Side-chain chemistry of a minibinder against a fungal GrpB domain protein

This site on a GrpB domain protein from leotiomyceta asks a binder to cover nonpolar and aromatic side chains while accommodating the charged groups scattered among them. Burying the former is generally favorable, whereas burying a charge without a partner is costly. All structures and outcomes here are computed, with each modelled complex judged at its interface, and none is measured.

Target sequence: MTCSIQDVLKHYEYDPSIVQRVGKRTFEKLPLQIEPPDPAWPQQFQTLKSIIQEALGHKALSISHVGSTAVPNLPAKAIIDIDLTVPDPTAEATYIPALESKGFQFLTREPTWYEHRFFNTNNPYYCNLHVFAHGTAELVRHQIMKEWLTTHEDDRELYARTKMEAMEKSNLLGETVMQYNFRKQQVIREILERAFRAQGFLKENKN

Starting binder, 78 residues: QKNLSDEEAKVLMEIFKARYKRLKEEGASSEVLSALLKAAKDVFNEDQFKQFLVELVKDNGDDDDDFFSAFFPFLSIF

Here is the predicted structure of the unmutated complex.
């Protein structure tokens, strides 16, 4: 692991003031709906991965299926989440036009948060694409959560219930995707803390 | 100022919301909008700031929902 444990444990502070808005979504927004686990999601990821590899060649250092659709037997929004690493995210001319030529829309840049770049597309499938440098702590956090939910049925079932209950309440109240995400935040933090303890990243409870 | 009462926060939220809406209507740049968001973040505690963003999305529609949801990456991903 090329990042520190401290960086992996660092509590994410939501700060939209550091986000640069560089584009807008032009395709139809996916309704807030949690779908049953779909066995097609792994193949949808493989198709998207091939498209990214065609666009970037050797500059695609890693392409990883992350998020809920990457966890077997987990109900999720039908959006394929991908972590892509490139040699230098700040060298935008080397990868952004190529991704745009494949239908990815460049939406945001976060220079002070891991030099993150965010794209989305719905062609051929709904996809959120996150670009980072190799060794970024957020990549490690995504993999820890994915592995934990894959191997821990109790927390996977807890999270599935949490998403369904959040979806039902948000749809009943006419809430936004942001409000839906806030409803999940505490359970996500609790699950991630258990995963961190199992990795030996956190001090043991003193009680 | 991160210790504002809920009532004080509501008053300031209306002021910030009105200015944000006006700036968007005038076609303000991303940098100008971010400066306003930073000013709001410096005033509100975490829960108040989240509520402020919820109200901005309600006032300004899907573009802001997309924007604010996109950089909650862990919450959006999972």

Each round mutates the best binder so far, called the parent, and is compared with it.

Round 1 introduces Leu33Lys and Val57Pro, and predicted binding is weaker. Position 33 makes no steady target contact with either side chain. Val57, in binder helix 3, rests against target Thr176 and Met178, and proline loses both. Proline may also disturb the helix, since it lacks a backbone amide hydrogen.

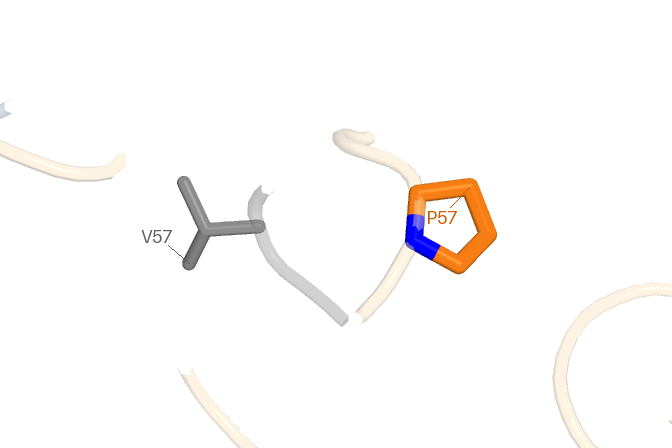
Val57Pro, with the old binder laid onto the new pose, the old side chain gray and the new orange; target residues, blue elsewhere, are too distant to be drawn. Throughout, dashed lines are the polar contacts of just the one model drawn; a bond that most other predictions lack is treated as absent in the text.

In round 2, Ser34Tyr and Phe71Lys lower predicted affinity. Position 34 moves from target Ser17 to Asp15. Phe71, in helix 4, covers target Pro16 and Val19; lysine leaves Pro16 but reaches neighboring residues and forms a salt bridge with target Glu110. The ion pair may be poor compensation for the ring's nonpolar contact.

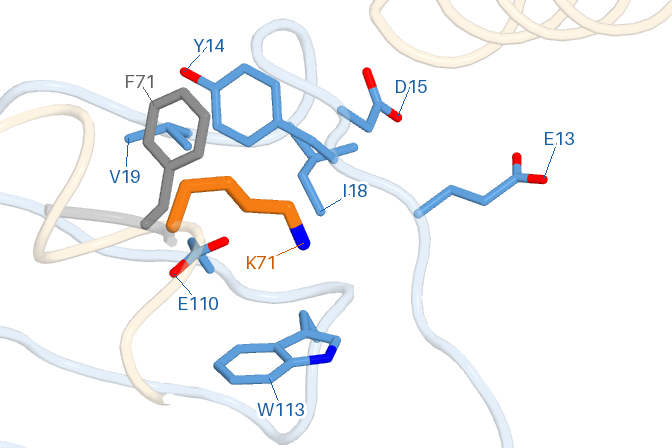
Phe71Lys with target Tyr14, Asp15, Ile18, Val19 and Glu110.

Round 3 pairs Phe72Thr with Ser76His, leaving predicted binding about the same. Threonine keeps the loop's contact with target Tyr14 but loses Phe182, while His76 gains a hydrogen bond to target Asn128. The two effects may cancel, or both may be small. The starting binder remains the parent.

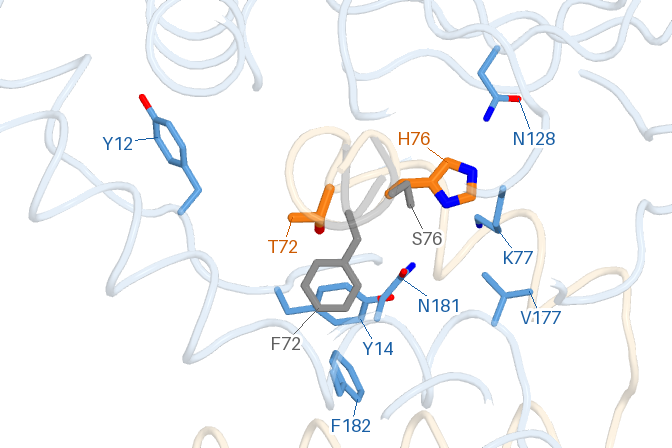
Phe72Thr and Ser76His with target Tyr14, Asn128 and Phe182.

With Ser69Arg, Ile77Leu and Phe78Trp, the round 4 variant outperforms the parent in silico and replaces it. Ser69 only grazes the target, whereas arginine reaches target Phe118. Leu77, in helix 5, exchanges target His130 for Val66 and Gly67 and adds a backbone hydrogen bond with Ser68. The terminal Trp78 keeps phenylalanine's place among target Met145, Lys146, Leu149 and Tyr159 and also lies against Ser68. The larger ring and altered branching may fill this pocket better, but the pose also shifts, and no single mutation can be credited.

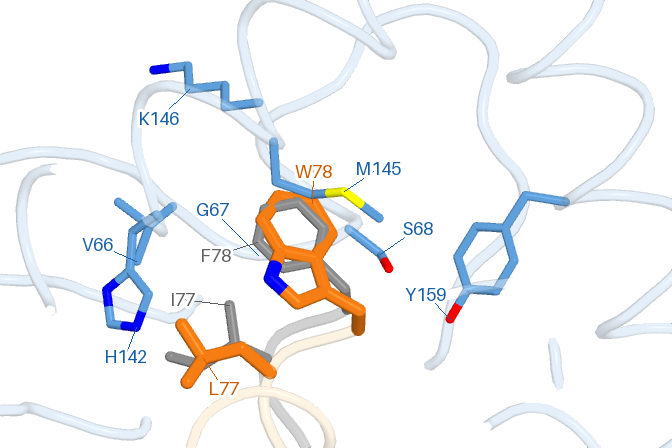
Phe78Trp and Ile77Leu with target Val66, Gly67, Ser68, Met145 and Tyr159.

Round 5 tries Asp65Lys, Phe72Ser and Trp78Thr, and the variant is far less likely to bind, by the model, which cannot place it reliably. In the parent, Asp65 pairs with target Lys29, Phe72 touches target Tyr14 and Phe182, and Trp78 fills its pocket. Charge reversal and the removal of aromatic bulk are both plausible causes.

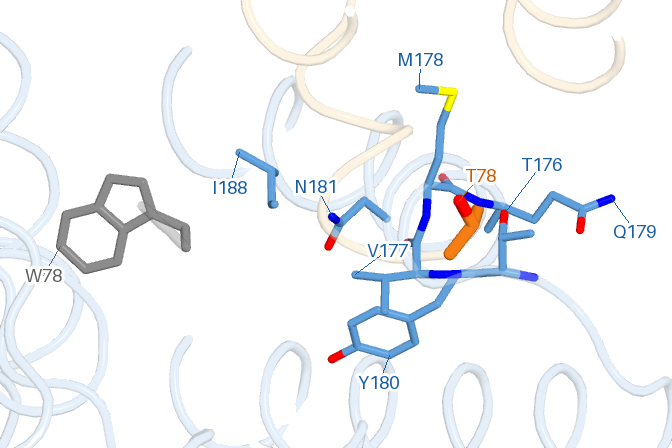
Trp78Thr, laid onto the parent's pose, with target Val177, Met178, Asn181 and Ile188.

Glu31Ser, Pro73Tyr and Leu77Ser, in round 6, give what is expected to be a weaker binder. Ser31 loses glutamate's contacts with target Ile18 and Gln20. In a shifted pose, Tyr73 keeps proline's contact with target Trp113 and adds hydrogen bonds to Asp83 and His142. Ser77 hydrogen bonds to target Asp81 but gives up Val66, Gly67 and His142. The new polar contacts apparently do not repay the lost packing.

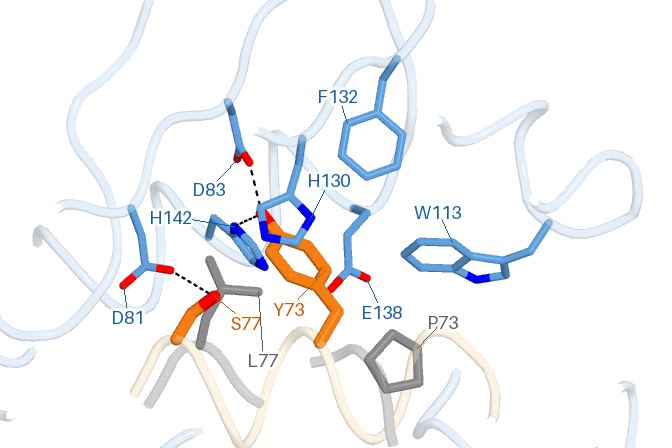
Leu77Ser and Pro73Tyr with target Asp81, Asp83, Trp113 and His142.

Round 7 combines Leu53Arg, Val57Ile and Asp63Asn. Predicted affinity decreases sharply, and no dependable complex emerges. Arginine puts a charge where Leu53 meets target Met178, and asparagine removes the charge that pairs Asp63 with target Arg25 and Lys29. Either seems costlier than enlarging Val57, which only skims that methionine.

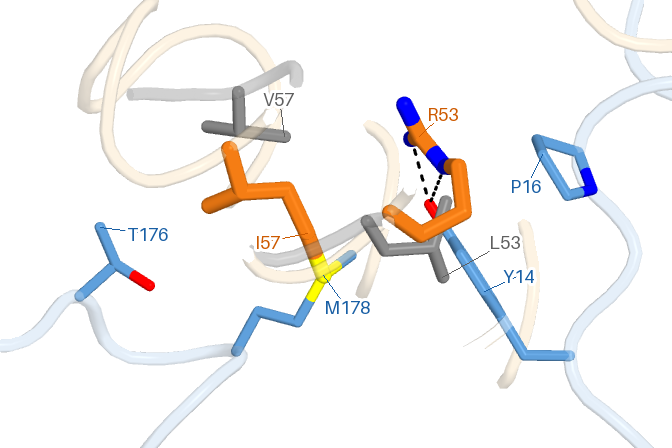
Leu53Arg and Val57Ile with target Tyr14, Pro16, Thr176 and Met178.

For Asp65Glu and Ala70Ile in round 8, predicted binding is stronger, and both are carried forward. Glu65 preserves the salt bridge to target Lys29, adds one to target Lys77 and touches Val177. Ile70 meets target Val19, as alanine does, with more nonpolar surface. Nearby, binder Asp66 gains a salt bridge to target Arg21. Longer reach and fuller packing may both contribute.

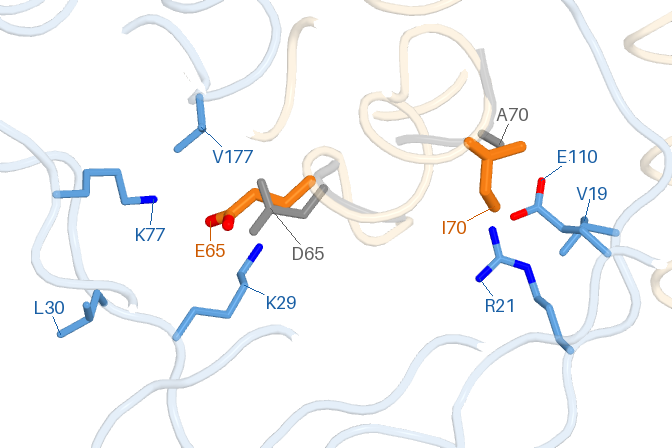
Ala70Ile and Asp65Glu with target Val19, Lys29, Lys77 and Val177.

Round 9 brings Asp66Glu and Phe68Leu; predicted affinity increases, making this variant the parent. Glu66 keeps the salt bridge to target Arg21 and now lies along that residue. Leu68 touches target Met178, Asn181 and Phe182, just as phenylalanine does. Binder Asp64 gains a hydrogen bond to target Thr176, but the Glu65 bridge to target Lys77 and the Leu77 backbone bond to target Ser68 disappear. These exchanges do not clearly explain the gain.

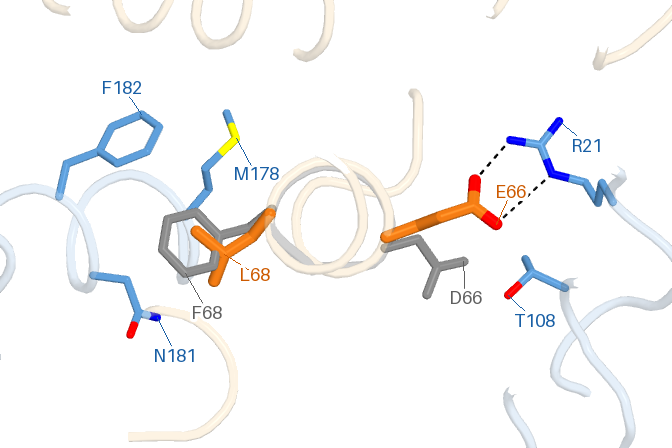
Phe68Leu and Asp66Glu with target Arg21, Met178, Asn181 and Phe182.

Ser30Glu, Lys50Gln and Phe67Val leave predicted affinity essentially unchanged in round 10 and are not kept. Glu30, in helix 2, trades hydrogen bonds to the backbone of target Val19 and Arg21 for a salt bridge with Arg21. Gln50 reproduces lysine's contacts with target Phe182 and Gln185, suggesting that the charge is dispensable. Val67 touches target Met178, which Phe67 only brushes.

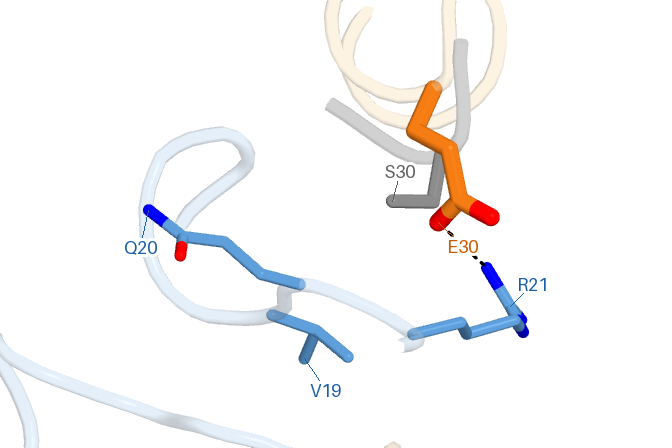
Ser30Glu with target Val19, Gln20 and Arg21.

In round 11, Lys50Phe and Phe72Trp give a variant that badly underperforms in silico, with no trustworthy pose. Phe50 cannot supply lysine's hydrogen bond to target Gln185. Both positions adjoin target Phe182 in the parent, so the bulkier side chains may also crowd it.

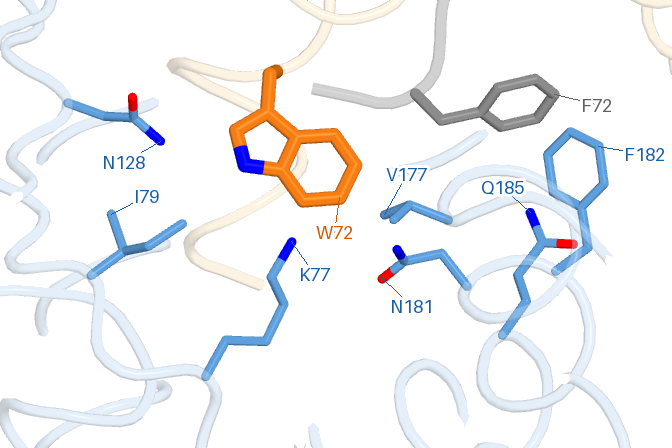
Phe72Trp, laid onto the parent's pose, with target Asn181, Phe182 and Gln185.

Round 12 makes Asp63Gly and Phe71Leu. Predicted binding is much weaker, and the binder's placement is uncertain. Glycine removes a salt bridge to target Lys29 and probably loosens the loop, while leucine replaces the ring lying against target Pro16. Either loss could be responsible.

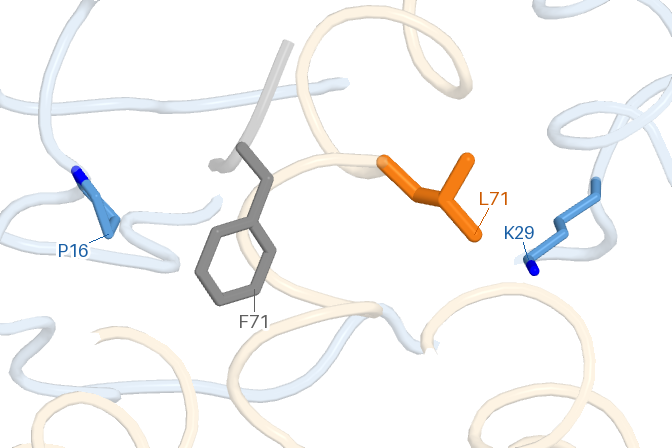
Phe71Leu, laid onto the parent's pose, with target Pro16 and Lys29.

The round 13 variant, Lys41Tyr with Pro73His, is expected to be a far weaker binder and finds no settled position. In the parent, Lys41 touches target Pro16, and Pro73, at the start of helix 5, touches target Trp113. Losing proline's backbone constraint might misdirect the binder's tail, though this is not separated from the effect of tyrosine.

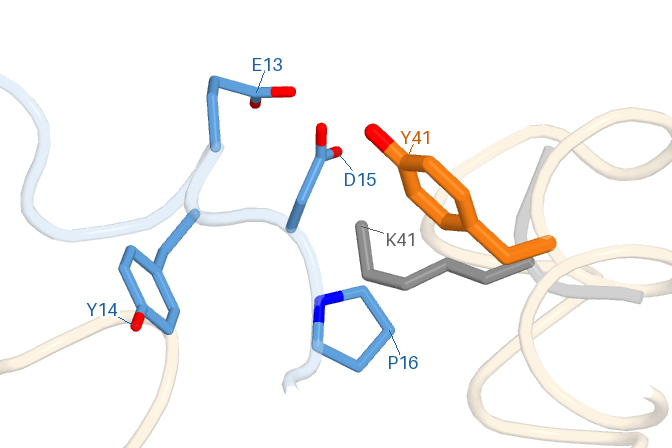
Lys41Tyr, laid onto the parent's pose, with target Glu13, Tyr14, Asp15 and Pro16.

Round 14 joins Ser30Glu with Leu37Ile and Gln51Glu, and predicted affinity decreases greatly. Glu30 again loses serine's hydrogen bonds, this time without bridging to target Arg21. Positions 37 and 51 have no steady target contact before or after, yet binder Asp64 loses its bonds to target Lys29 and Thr176. Since Glu30 is tolerated in round 10, the contacts leave the size of this drop unexplained.

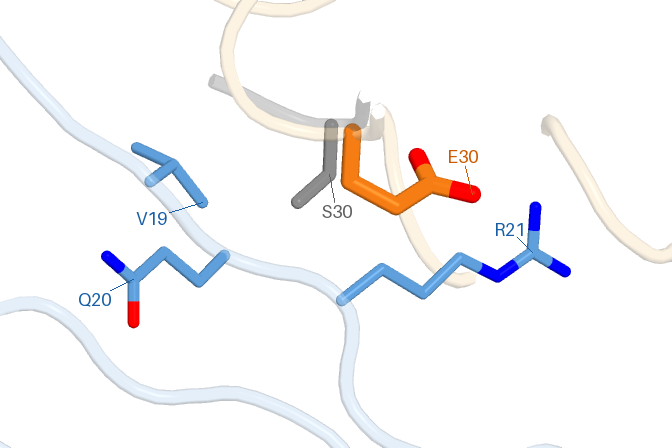
Ser30Glu with target Val19, Gln20 and Arg21.

With Lys24Ala and Leu77Ile in round 15, the design is less likely to bind, by the model. Position 24 stays clear of the target. Ile77 turns from target Val66 and Gly67 back to His130, and binder Trp78 loses its backbone hydrogen bond to target Ser68. Branching close to the backbone may seat the tail less well.

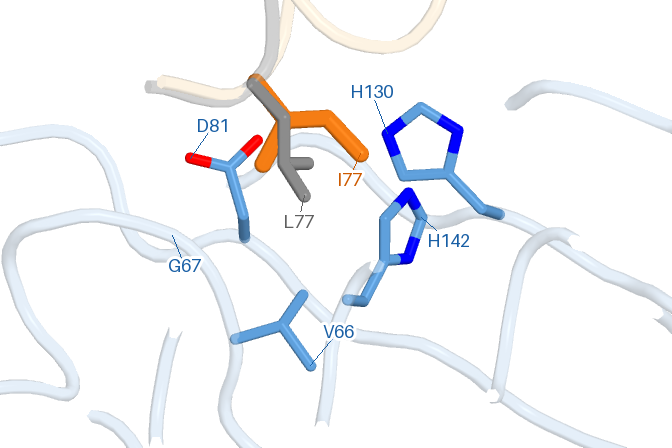
Leu77Ile with target Val66, Gly67, Asp81, His130 and His142.

Round 16 applies Asp64Glu, Arg69Leu and Leu77Ile, and the variant underperforms in silico. Glu64 keeps the hydrogen bonds to target Thr176, Val177 and Met178 but loses the salt bridge to Lys29. Leu69 retains target Phe118 and adds His116, but forfeits arginine's hydrogen bond to Thr108. Ile77 again leaves target Val66 and Gly67, consistent with a preference for leucine.

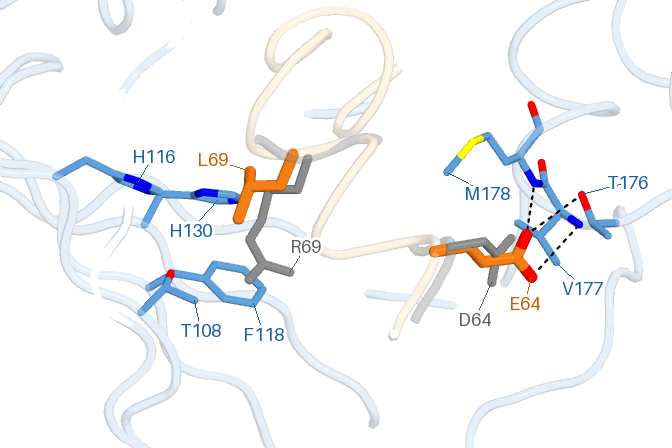
Asp64Glu and Arg69Leu with target Thr108, Phe118, Thr176 and Met178.

The best design is the round 9 variant, carrying Asp65Glu, Asp66Glu, Phe68Leu, Ser69Arg, Ala70Ile, Ile77Leu and Phe78Trp. Its predicted binding is far stronger than that of the starting binder, and its interface is modelled with confidence.

Final sequence: QKNLSDEEAKVLMEIFKARYKRLKEEGASSEVLSALLKAAKDVFNEDQFKQFLVELVKDNGDDDEEFLRIFFPFLSLW

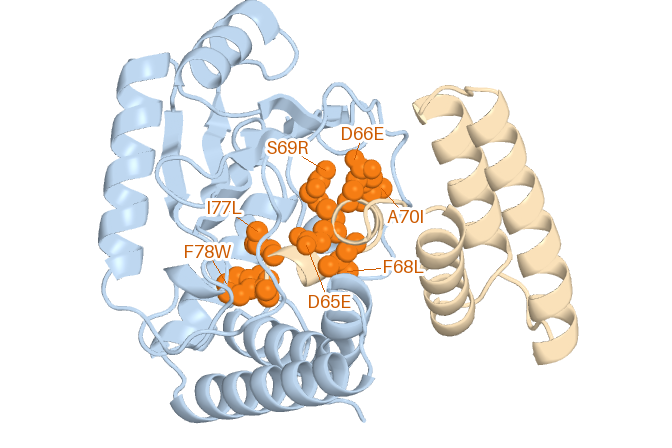
The final complex, with the target pale blue, the binder pale orange and side chains that differ from the start as orange spheres.

The predictions favor a nonpolar binder tail, with Trp78 beside target Met145 and Leu149, Leu77 against target Val66 and Gly67, and Pro73 against target Trp113. The unvaried Phe74 and Leu75 complete it. They also favor acids at binder positions 63 to 66, facing target Lys29 and Arg21, with aspartate at 63 and 64 and glutamate at 65 and 66. Leu53 and Leu68 cover target Met178, Ile70 and Phe71 cover target Val19 and Pro16, and Arg69 reaches target Thr108 and Phe118. Position 50 appears to need a long hydrogen-bonding side chain for target Gln185.

Because mutations come in groups, the cautions are inferences. The predictions disfavor removing charge from the acidic stretch, small polar residues at 77 or 78, isoleucine at 77, proline within helix 3, replacing Phe71 or Pro73, and added bulk around target Phe182.